# Editing a minibinder against enoyl-CoA hydratase

The target is enoyl-CoA hydratase.

Target sequence: MKRNTEHFMSLWRSLLPVICKVQGYAIAGGTDIAFCADLLMIAEDAKLGYPPARVWGCPPGAMWVYRLGAERAKRLLLTGDLIDGKKAEEWGLGTSFPESILDQEVEKLASRMASIPRNQLVMQKMMVNQSLENMGLASSQTLAAFFDGIARHTPEGVNFKNRAEEIGWKEAVRERDQGIFDWTGNRPVP

Starting binder sequence: SYEEYLLEKAFEAAEKYAEENNATLPIGIIENGVYVFLLINNKTKKLTVVVIKGGEIDDEELKKKYRKKAKEYKKDLGLKKVKLKFIEV

Predicted starting complex, target first:
């Protein structure tokens, strides 16, 4: 959806440096928001991924490729599987910490950055972001928005929406992620 | 989504507050639906920690948590004073 993409990109284009603290589950829109932040501070047991891709989700693919490389982006988007915070650090998404000290580490990093002159923060962020813009970010996001719209009108996308309206979104999401509903048949898996 | 709407409103509120208080926003922090901004007054260099959340901020546990965090930011920055500001969006 075009509007959602514009919100995610506001973090990207913000002159303000942004730290995203990730704990618990960062899935779907949560992962999109995290990938557009400047720095990720991740609980080791956090879960990250894009389970909606199992039925209809098409996230802005460029940031996934920029952060993970094509192989790892495809591993997550073609399965809807999750990785934990330790794996996320191994894959270069950010820095992970045990949850018990994550707040401290975020506070230390934020304070260190806050002591840097604002013009330097702005110029350095703009230079890094310009390099990624030059790699085709805008056209990639246009395609992702188009596919996200198309996916919602497929038979399985319509069936998922109808199921969610019948039993509630939380329950439908659980069925999607556990593989206990046949979206083509619109019925539970035996 | 509601979370994306809140994020946009939080950034707008933080920038407006900074302008009204002659302060610079060096950094923002996103923490599971809570949006935290460090503001440095341009003249006095005083720190204000702005905590923004959707809906009413009437949770005393949340307020206690961020009072503690604001003291840590003051300490880490080597500053003598900090102000805490809560904004509902």
């Amino acid at each position: 959806m075009k509007r959602n993409t514009e919100h995610f990109m506001s973090l990207w284009r913000s002159l303000l440096p942004v730290i995203c603290k990730v704990q618990g589950y960062a899935i779907a829109g949560g992962t999109d928001i995290a990938f557009c932040a400047d720095l990720l501070m991740i609980a080791e047991d956090a879960k990250l991924g894009y389970p909606p891709a199992r039925v209809w989700g098409c996230p802005p693919g460029a940031m996934w490729v920029y952060r993970l490389g094509a192989e790892r982006a495809k591993r997550l988007l073609l399965t809807g599987d999750l990785i934990d915070g330790k794996k996320a650090e191994e894959w270069g998404l950010g820095t992970s910490f045990p949850e018990s000290i994550l707040d401290q580490e975020v506070e230390k990093l934020a304070s260190r950055m806050a002591s840097i002159p604002r013009n330097q923060l702005v110029m350095q962020k703009m230079m890094v972001n310009q390099s990624l813009e030059n790699m085709g970010l805008a056209s990639s996001q246009t395609l992702a928005a188009f596919f996200d719209g198309i996916a919602r009108h497929t038979p399985e996308g319509v069936n998922f929406k109808n199921r969610a309206e019948e039993i509630g979104w939380k329950e439908a999401v659980r069925e999607r992620d556990q593989g206990i509903f046949d979206w083509t048949g619109n019925r539970p898996v035996p | 989504s509601y979370e994306e709407y809140l994020l946009e409103k939080a950034f707008e509120a933080a920038e407006k507050y900074a302008e009204e208080n002659n302060a610079t926003l060096p950094i923002g922090i996103i923490e599971n639906g809570v949006y935290v901004f460090l503001l440095i007054n341009n003249k006095t260099k005083k720190l204000t920690v702005v905590v923004i959340k959707g809906g009413e901020i009437d949770d005393e546990e949340l307020k206690k948590k961020y009072r503690k965090k604001a003291k840590e930011y003051k300490k880490d920055l080597g500053l003598k004073k900090v102000k805490l500001k809560f904004i509902e969006v």

Every structure and binding outcome described here is a computational prediction, not a measurement.

## L25A

What happens when Leu25, in the binder's first strand, becomes alanine?

Prediction: Predicted affinity is lower than for the starting design, which remains the current lead. Leu25 rests against target Leu16, whereas the variant cannot be placed with confidence. A methyl group is probably too short to keep that hydrophobic contact.

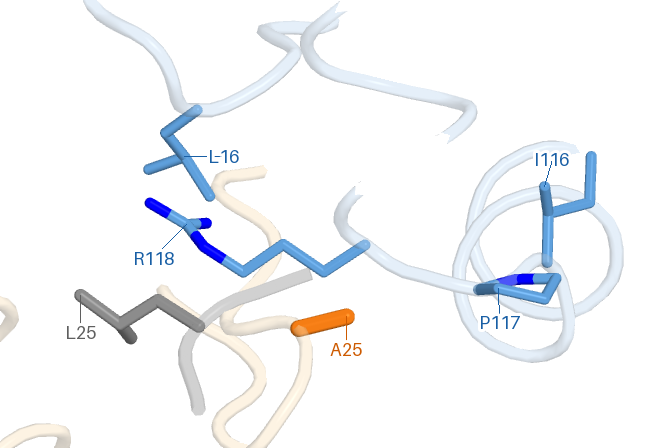
L25A, with the old side chain gray, the new one orange, and target Leu16, Ile116, Pro117 and Arg118 blue. The close-ups each come from a single predicted structure, whose polar contacts are dashed; the text goes by what most predictions agree on, which may be fewer bonds.

## I29W

How does tryptophan fare in place of Ile29, on the same strand?

Prediction: Predicted affinity falls sharply. Ile29 sits against Val106 and Ala110 of a target helix, and with tryptophan no reliable complex emerges. Both side chains are hydrophobic, so the indole's bulk is the likely problem.

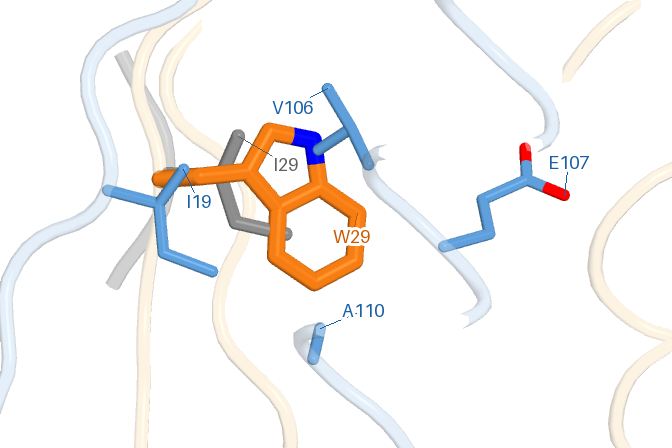
I29W near target Ile19, Val106, Glu107 and Ala110.

## I27F

What if binder Ile27, also in the first strand, becomes phenylalanine?

Prediction: The predicted effect is strongly negative. Ile27 nestles among target Ile19, Ala110 and Met113, but the variant's placement is uncertain. This nonpolar hollow seems to suit a compact branched side chain better than a rigid ring.

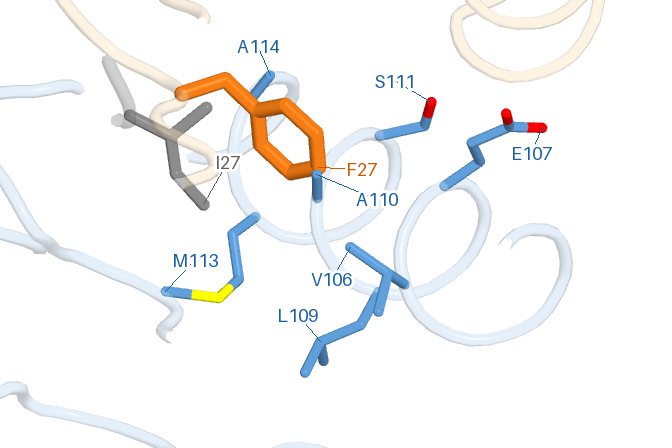
I27F beside target residues including Val106, Ala110, Met113 and Ala114.

## G28M

What comes of replacing the binder's neighboring Gly28 with methionine?

Prediction: Predicted affinity rises, and this variant becomes the current lead. Gly28 forms backbone hydrogen bonds with target Pro17 and Ile19. Methionine keeps this strand pairing and adds contact with target Val18, probably covering nonpolar surface that glycine cannot reach.

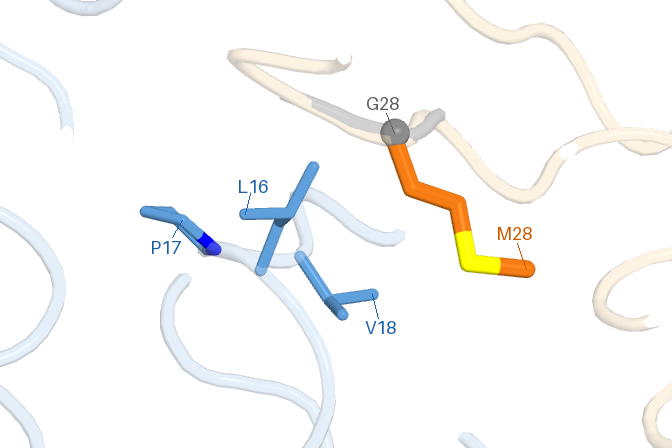
G28M with target Leu16, Pro17 and Val18.

## D76S

With Met28 carried forward, what does serine do at Asp76 in the binder's second helix?

Prediction: Predicted affinity is much lower. Asp76 lies against target Ser111, while serine only grazes that residue and target Glu107. Lost packing may contribute, but the contacts do not explain so large a drop, especially as binder Glu31 also loses its like-charge proximity to target Asp103.

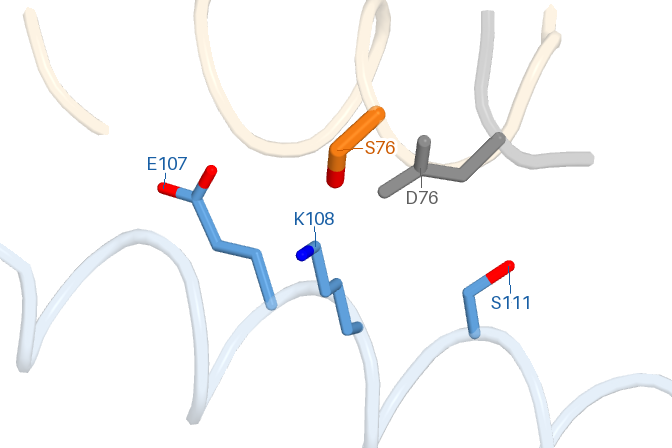
D76S near target Glu107, Lys108 and Ser111.

## D76E

How does glutamate compare with the binder's Asp76?

Prediction: Predicted affinity falls. Glu76 replaces the contact with target Ser111 with nothing lasting, and the binder shifts. Its Met28 gains target Leu11, but its Pro26 and Ile29 lose target Ala114 and Ala110, respectively. Together with D76S, this suggests that aspartate's particular shape matters and that charge alone is insufficient.

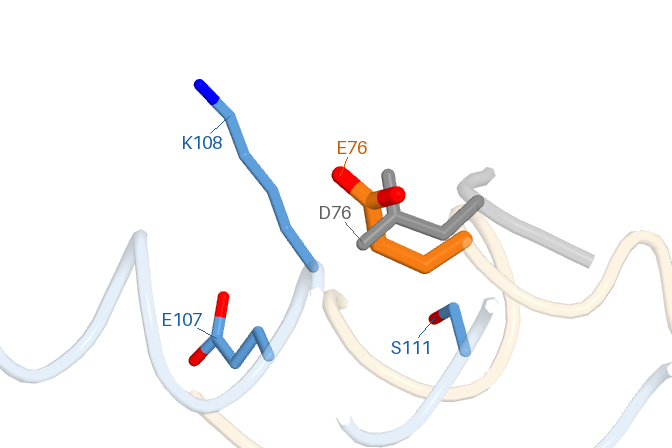
D76E beside target Glu107, Lys108 and Ser111.

## F11G

What follows when Phe11, in the binder's first helix, becomes glycine?

Prediction: The edit has a large negative predicted effect. Phe11 presses on target Leu11, and without the ring there is no dependable binding arrangement. Glycine removes hydrophobic surface and may also loosen the helix.

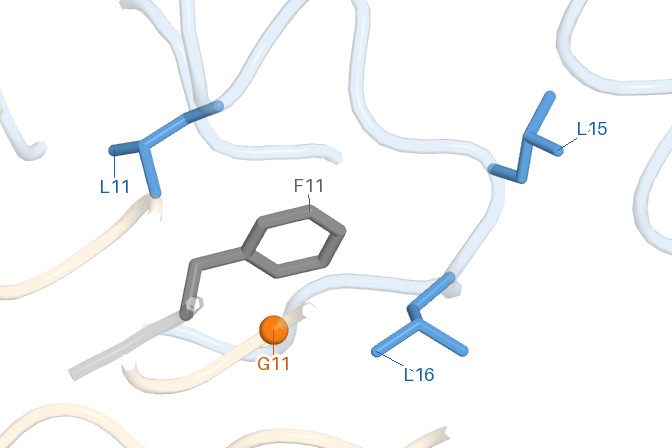
F11G with target Leu11, Leu15 and Leu16.

## L7Y

What does tyrosine do in place of Leu7, a turn earlier in that helix?

Prediction: Predicted affinity is lower than for the current lead. Leu7 contacts target Leu11, whereas Tyr7 meets target His7. Trading a leucine pair for a more polar contact probably suits this hydrophobic patch less well.

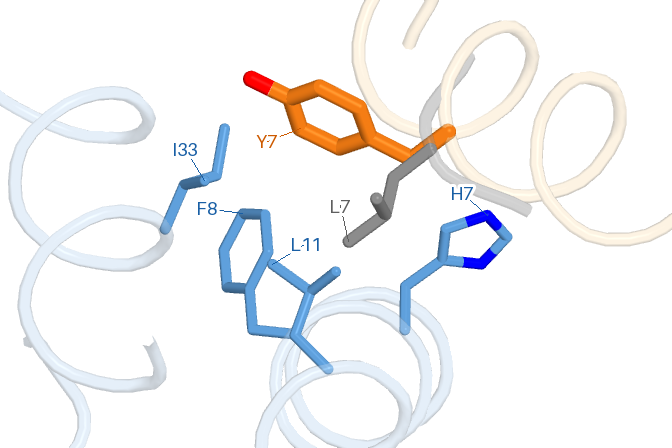
L7Y near target His7, Phe8, Leu11 and Ile33.

## M28L

What if leucine replaces Met28 in the binder's first strand?

Prediction: Predicted affinity is about the same, so the current lead keeps methionine. Leu28 preserves both the backbone bonds to target Pro17 and Ile19 and the contact with target Val18. Binder Leu25 gains a backbone hydrogen bond to target Arg118, without evident benefit. Either medium-sized hydrophobic residue appears to serve.

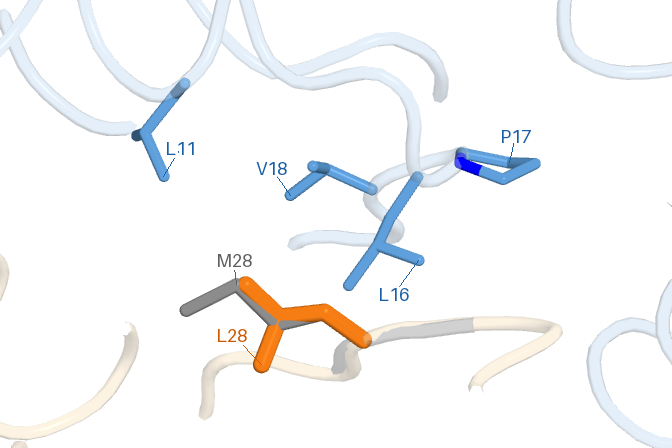
M28L with target Leu11, Leu16, Pro17 and Val18.

## I40L

How does the binder respond when Ile40, in its second strand, becomes leucine?

Prediction: Predicted affinity falls steeply. Ile40 only brushes target Ala114, and Leu40 makes no consistent target contact. The binder repositions: its Leu25 and Ile27 gain contacts, but its Pro26 loses target Ala114, its Ile27 loses target Met113, and its Met28 loses the backbone bond to target Pro17. Isoleucine, which favors strands, may support the interface indirectly.

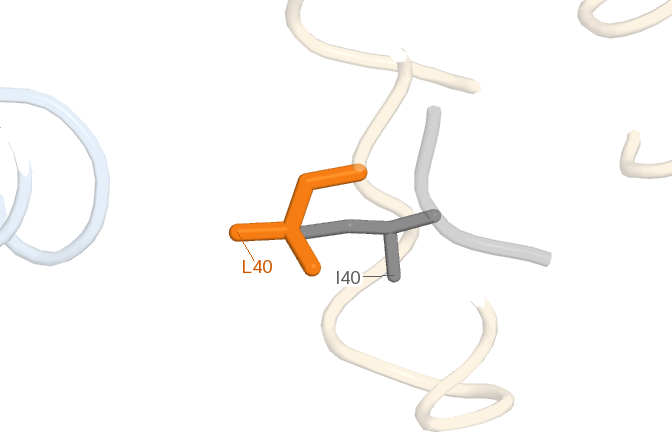
I40L, with the earlier binder laid onto the variant's pose and no target residue near enough to draw.

## E8D

What results from shortening Glu8, in the binder's first helix, to aspartate?

Prediction: The predicted effect is roughly neutral, and Glu8 stays. Glutamate leans on target His7, while aspartate just skims target Ser10. Binder Asp76 also loses its contact with target Ser111. Neither contact seems essential, which cautions against blaming the position 76 outcomes on packing alone.

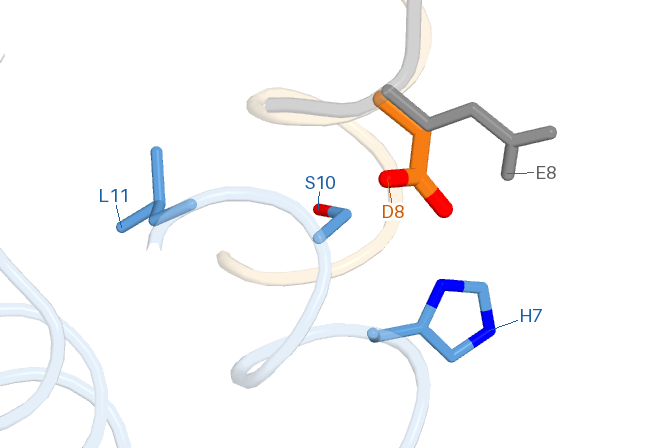
E8D near target His7, Ser10 and Leu11.

## E31W

What happens with tryptophan at Glu31 in the binder's first strand?

Prediction: Predicted affinity is far lower. Glu31 lies along target Lys21 and forms a salt bridge with it, despite sitting near the like-charged target Asp103. The variant has no trustworthy placement, plausibly because it removes the bridge and puts a bulky ring among charged groups.

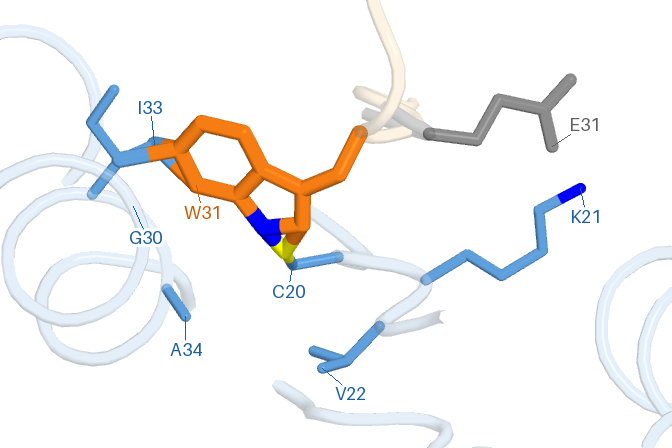
E31W with target residues including Cys20, Lys21, Val22 and Ile33.

## E31K

And if binder Glu31 becomes lysine?

Prediction: The predicted effect is strongly negative, with no confidently modelled complex. Lysine could in principle pair with target Asp103, but it would repel target Lys21, glutamate's partner. Both edits here suggest that the salt bridge matters more than relieving the nearby acidic repulsion.

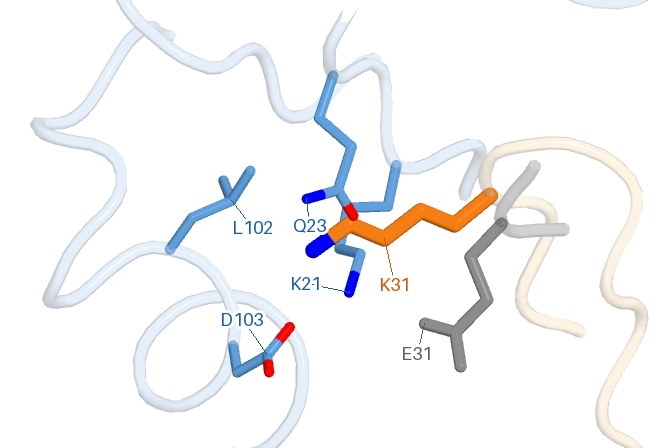
E31K near target Lys21, Gln23, Leu102 and Asp103.

## I27D

How does aspartate fare at Ile27 in the binder's first strand?

Prediction: Predicted affinity falls a long way. In the current lead, Ile27 touches target Pro17, Ile19, Ala110 and Met113, while the variant's position is unresolved. Burying a charge there is probably costly. Alongside I27F, this implies that the site needs both nonpolar character and a compact shape.

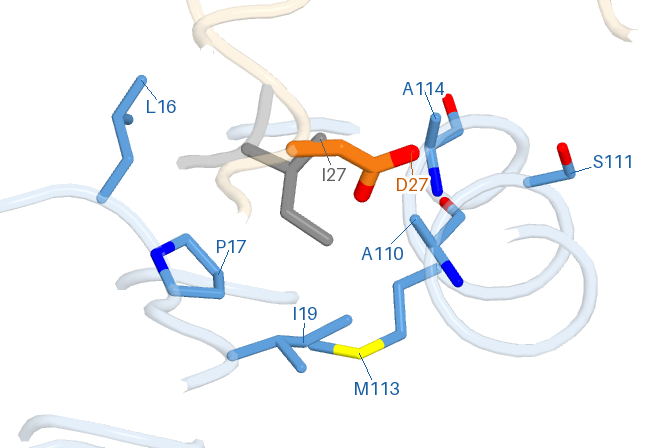
I27D among target residues including Pro17, Ile19, Ala110 and Met113.

## L38V

What if Leu38, in the binder's second strand, becomes valine?

Prediction: The variant's predicted affinity is much lower. Leu38 makes only glancing contact with target Ala110 and Ala114, yet valine leaves no reliable binding arrangement. Those light contacts hardly explain the result, and packing within the binder may be involved.

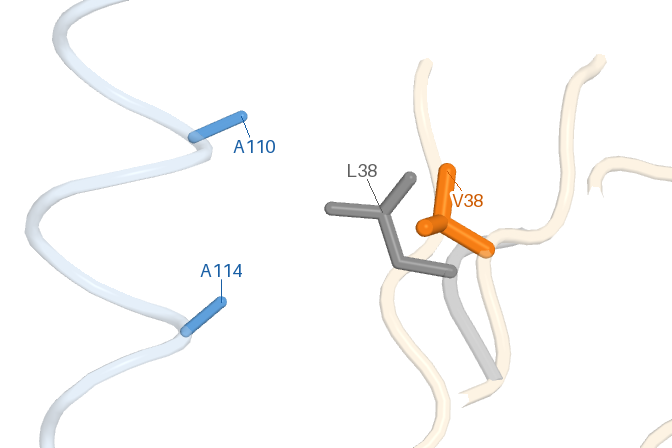
L38V with target Ala110 and Ala114.

## M28W

What does tryptophan do at Met28 in the binder's first strand?

Prediction: The predicted effect is large and negative. Met28 combines backbone bonds to target Pro17 and Ile19 with packing against target Val18, but the variant cannot be positioned with confidence. Since methionine and leucine both fit, the indole probably exceeds the available room.

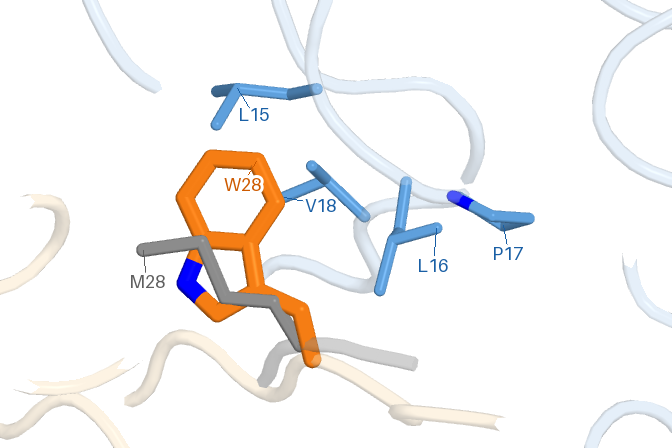
M28W beside target Leu15, Leu16, Pro17 and Val18.

## P26K

What happens when lysine replaces Pro26 in that same strand?

Prediction: Predicted affinity rises greatly, making this variant the current lead. Lys26 keeps proline's contact with target Ala114 and adds hydrogen bonds to the backbone of target Ala114 and Ile116. Its amine may satisfy carbonyls at the end of the target helix, and removing proline may relax the strand.

Binder Ile27 also trades target Ala110 for Ala114, and binder Leu25 gains a backbone hydrogen bond to target Arg118. That bond appears in M28L too, so it probably does not explain the gain alone.

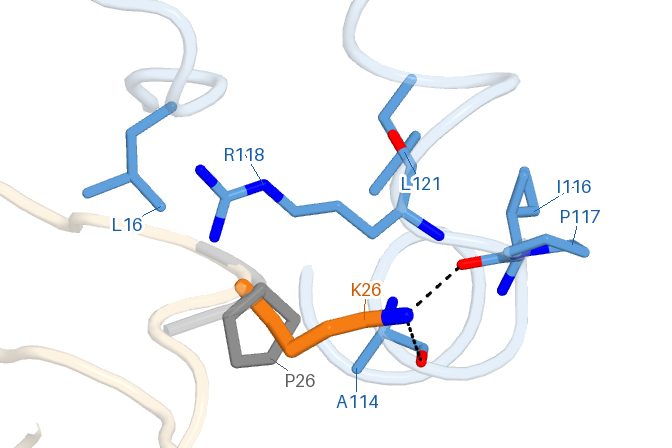
P26K with target residues including Ala114, Ile116, Pro117 and Arg118.

## G28M+P26K

The best design overall carries G28M+P26K. Its predicted affinity is much higher than the starting design's, and its interface is modelled with confidence.

Final binder sequence: SYEEYLLEKAFEAAEKYAEENNATLKIMIIENGVYVFLLINNKTKKLTVVVIKGGEIDDEELKKKYRKKAKEYKKDLGLKKVKLKFIEV

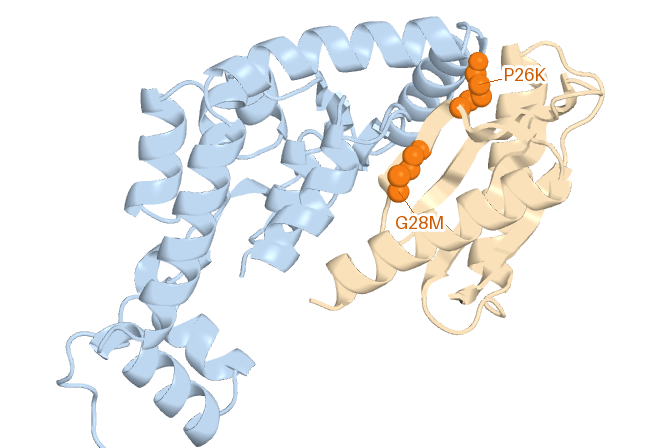
The whole final complex, with the target pale blue, the binder pale orange, and the G28M+P26K side chains as orange spheres.

## What this target wants from a binder

The predictions favor a binder strand whose positions 28 and 30 pair with the backbone of target Pro17, Ile19 and Lys21. Along it, they favor leucine at 25, compact hydrophobic side chains at 27 and 29, and methionine or leucine at 28. Polar contacts flank this center: binder Lys26 reaches the target backbone at Ala114 and Ile116, and binder Glu31 bridges to target Lys21.

Around the strand, the predictions favor keeping binder Leu7 and Phe11 over the target's Leu11 and Leu16 patch. They also favor retaining binder Leu38, Ile40 and Asp76, despite their modest target contacts, while binder position 8 accepts either acidic residue.

In the binder, the predictions disfavor aromatic bulk at 27, 28 or 29, a negative charge at 27, loss of the acid at 31, tyrosine at 7, and cutting back the side chains at 11 or 25.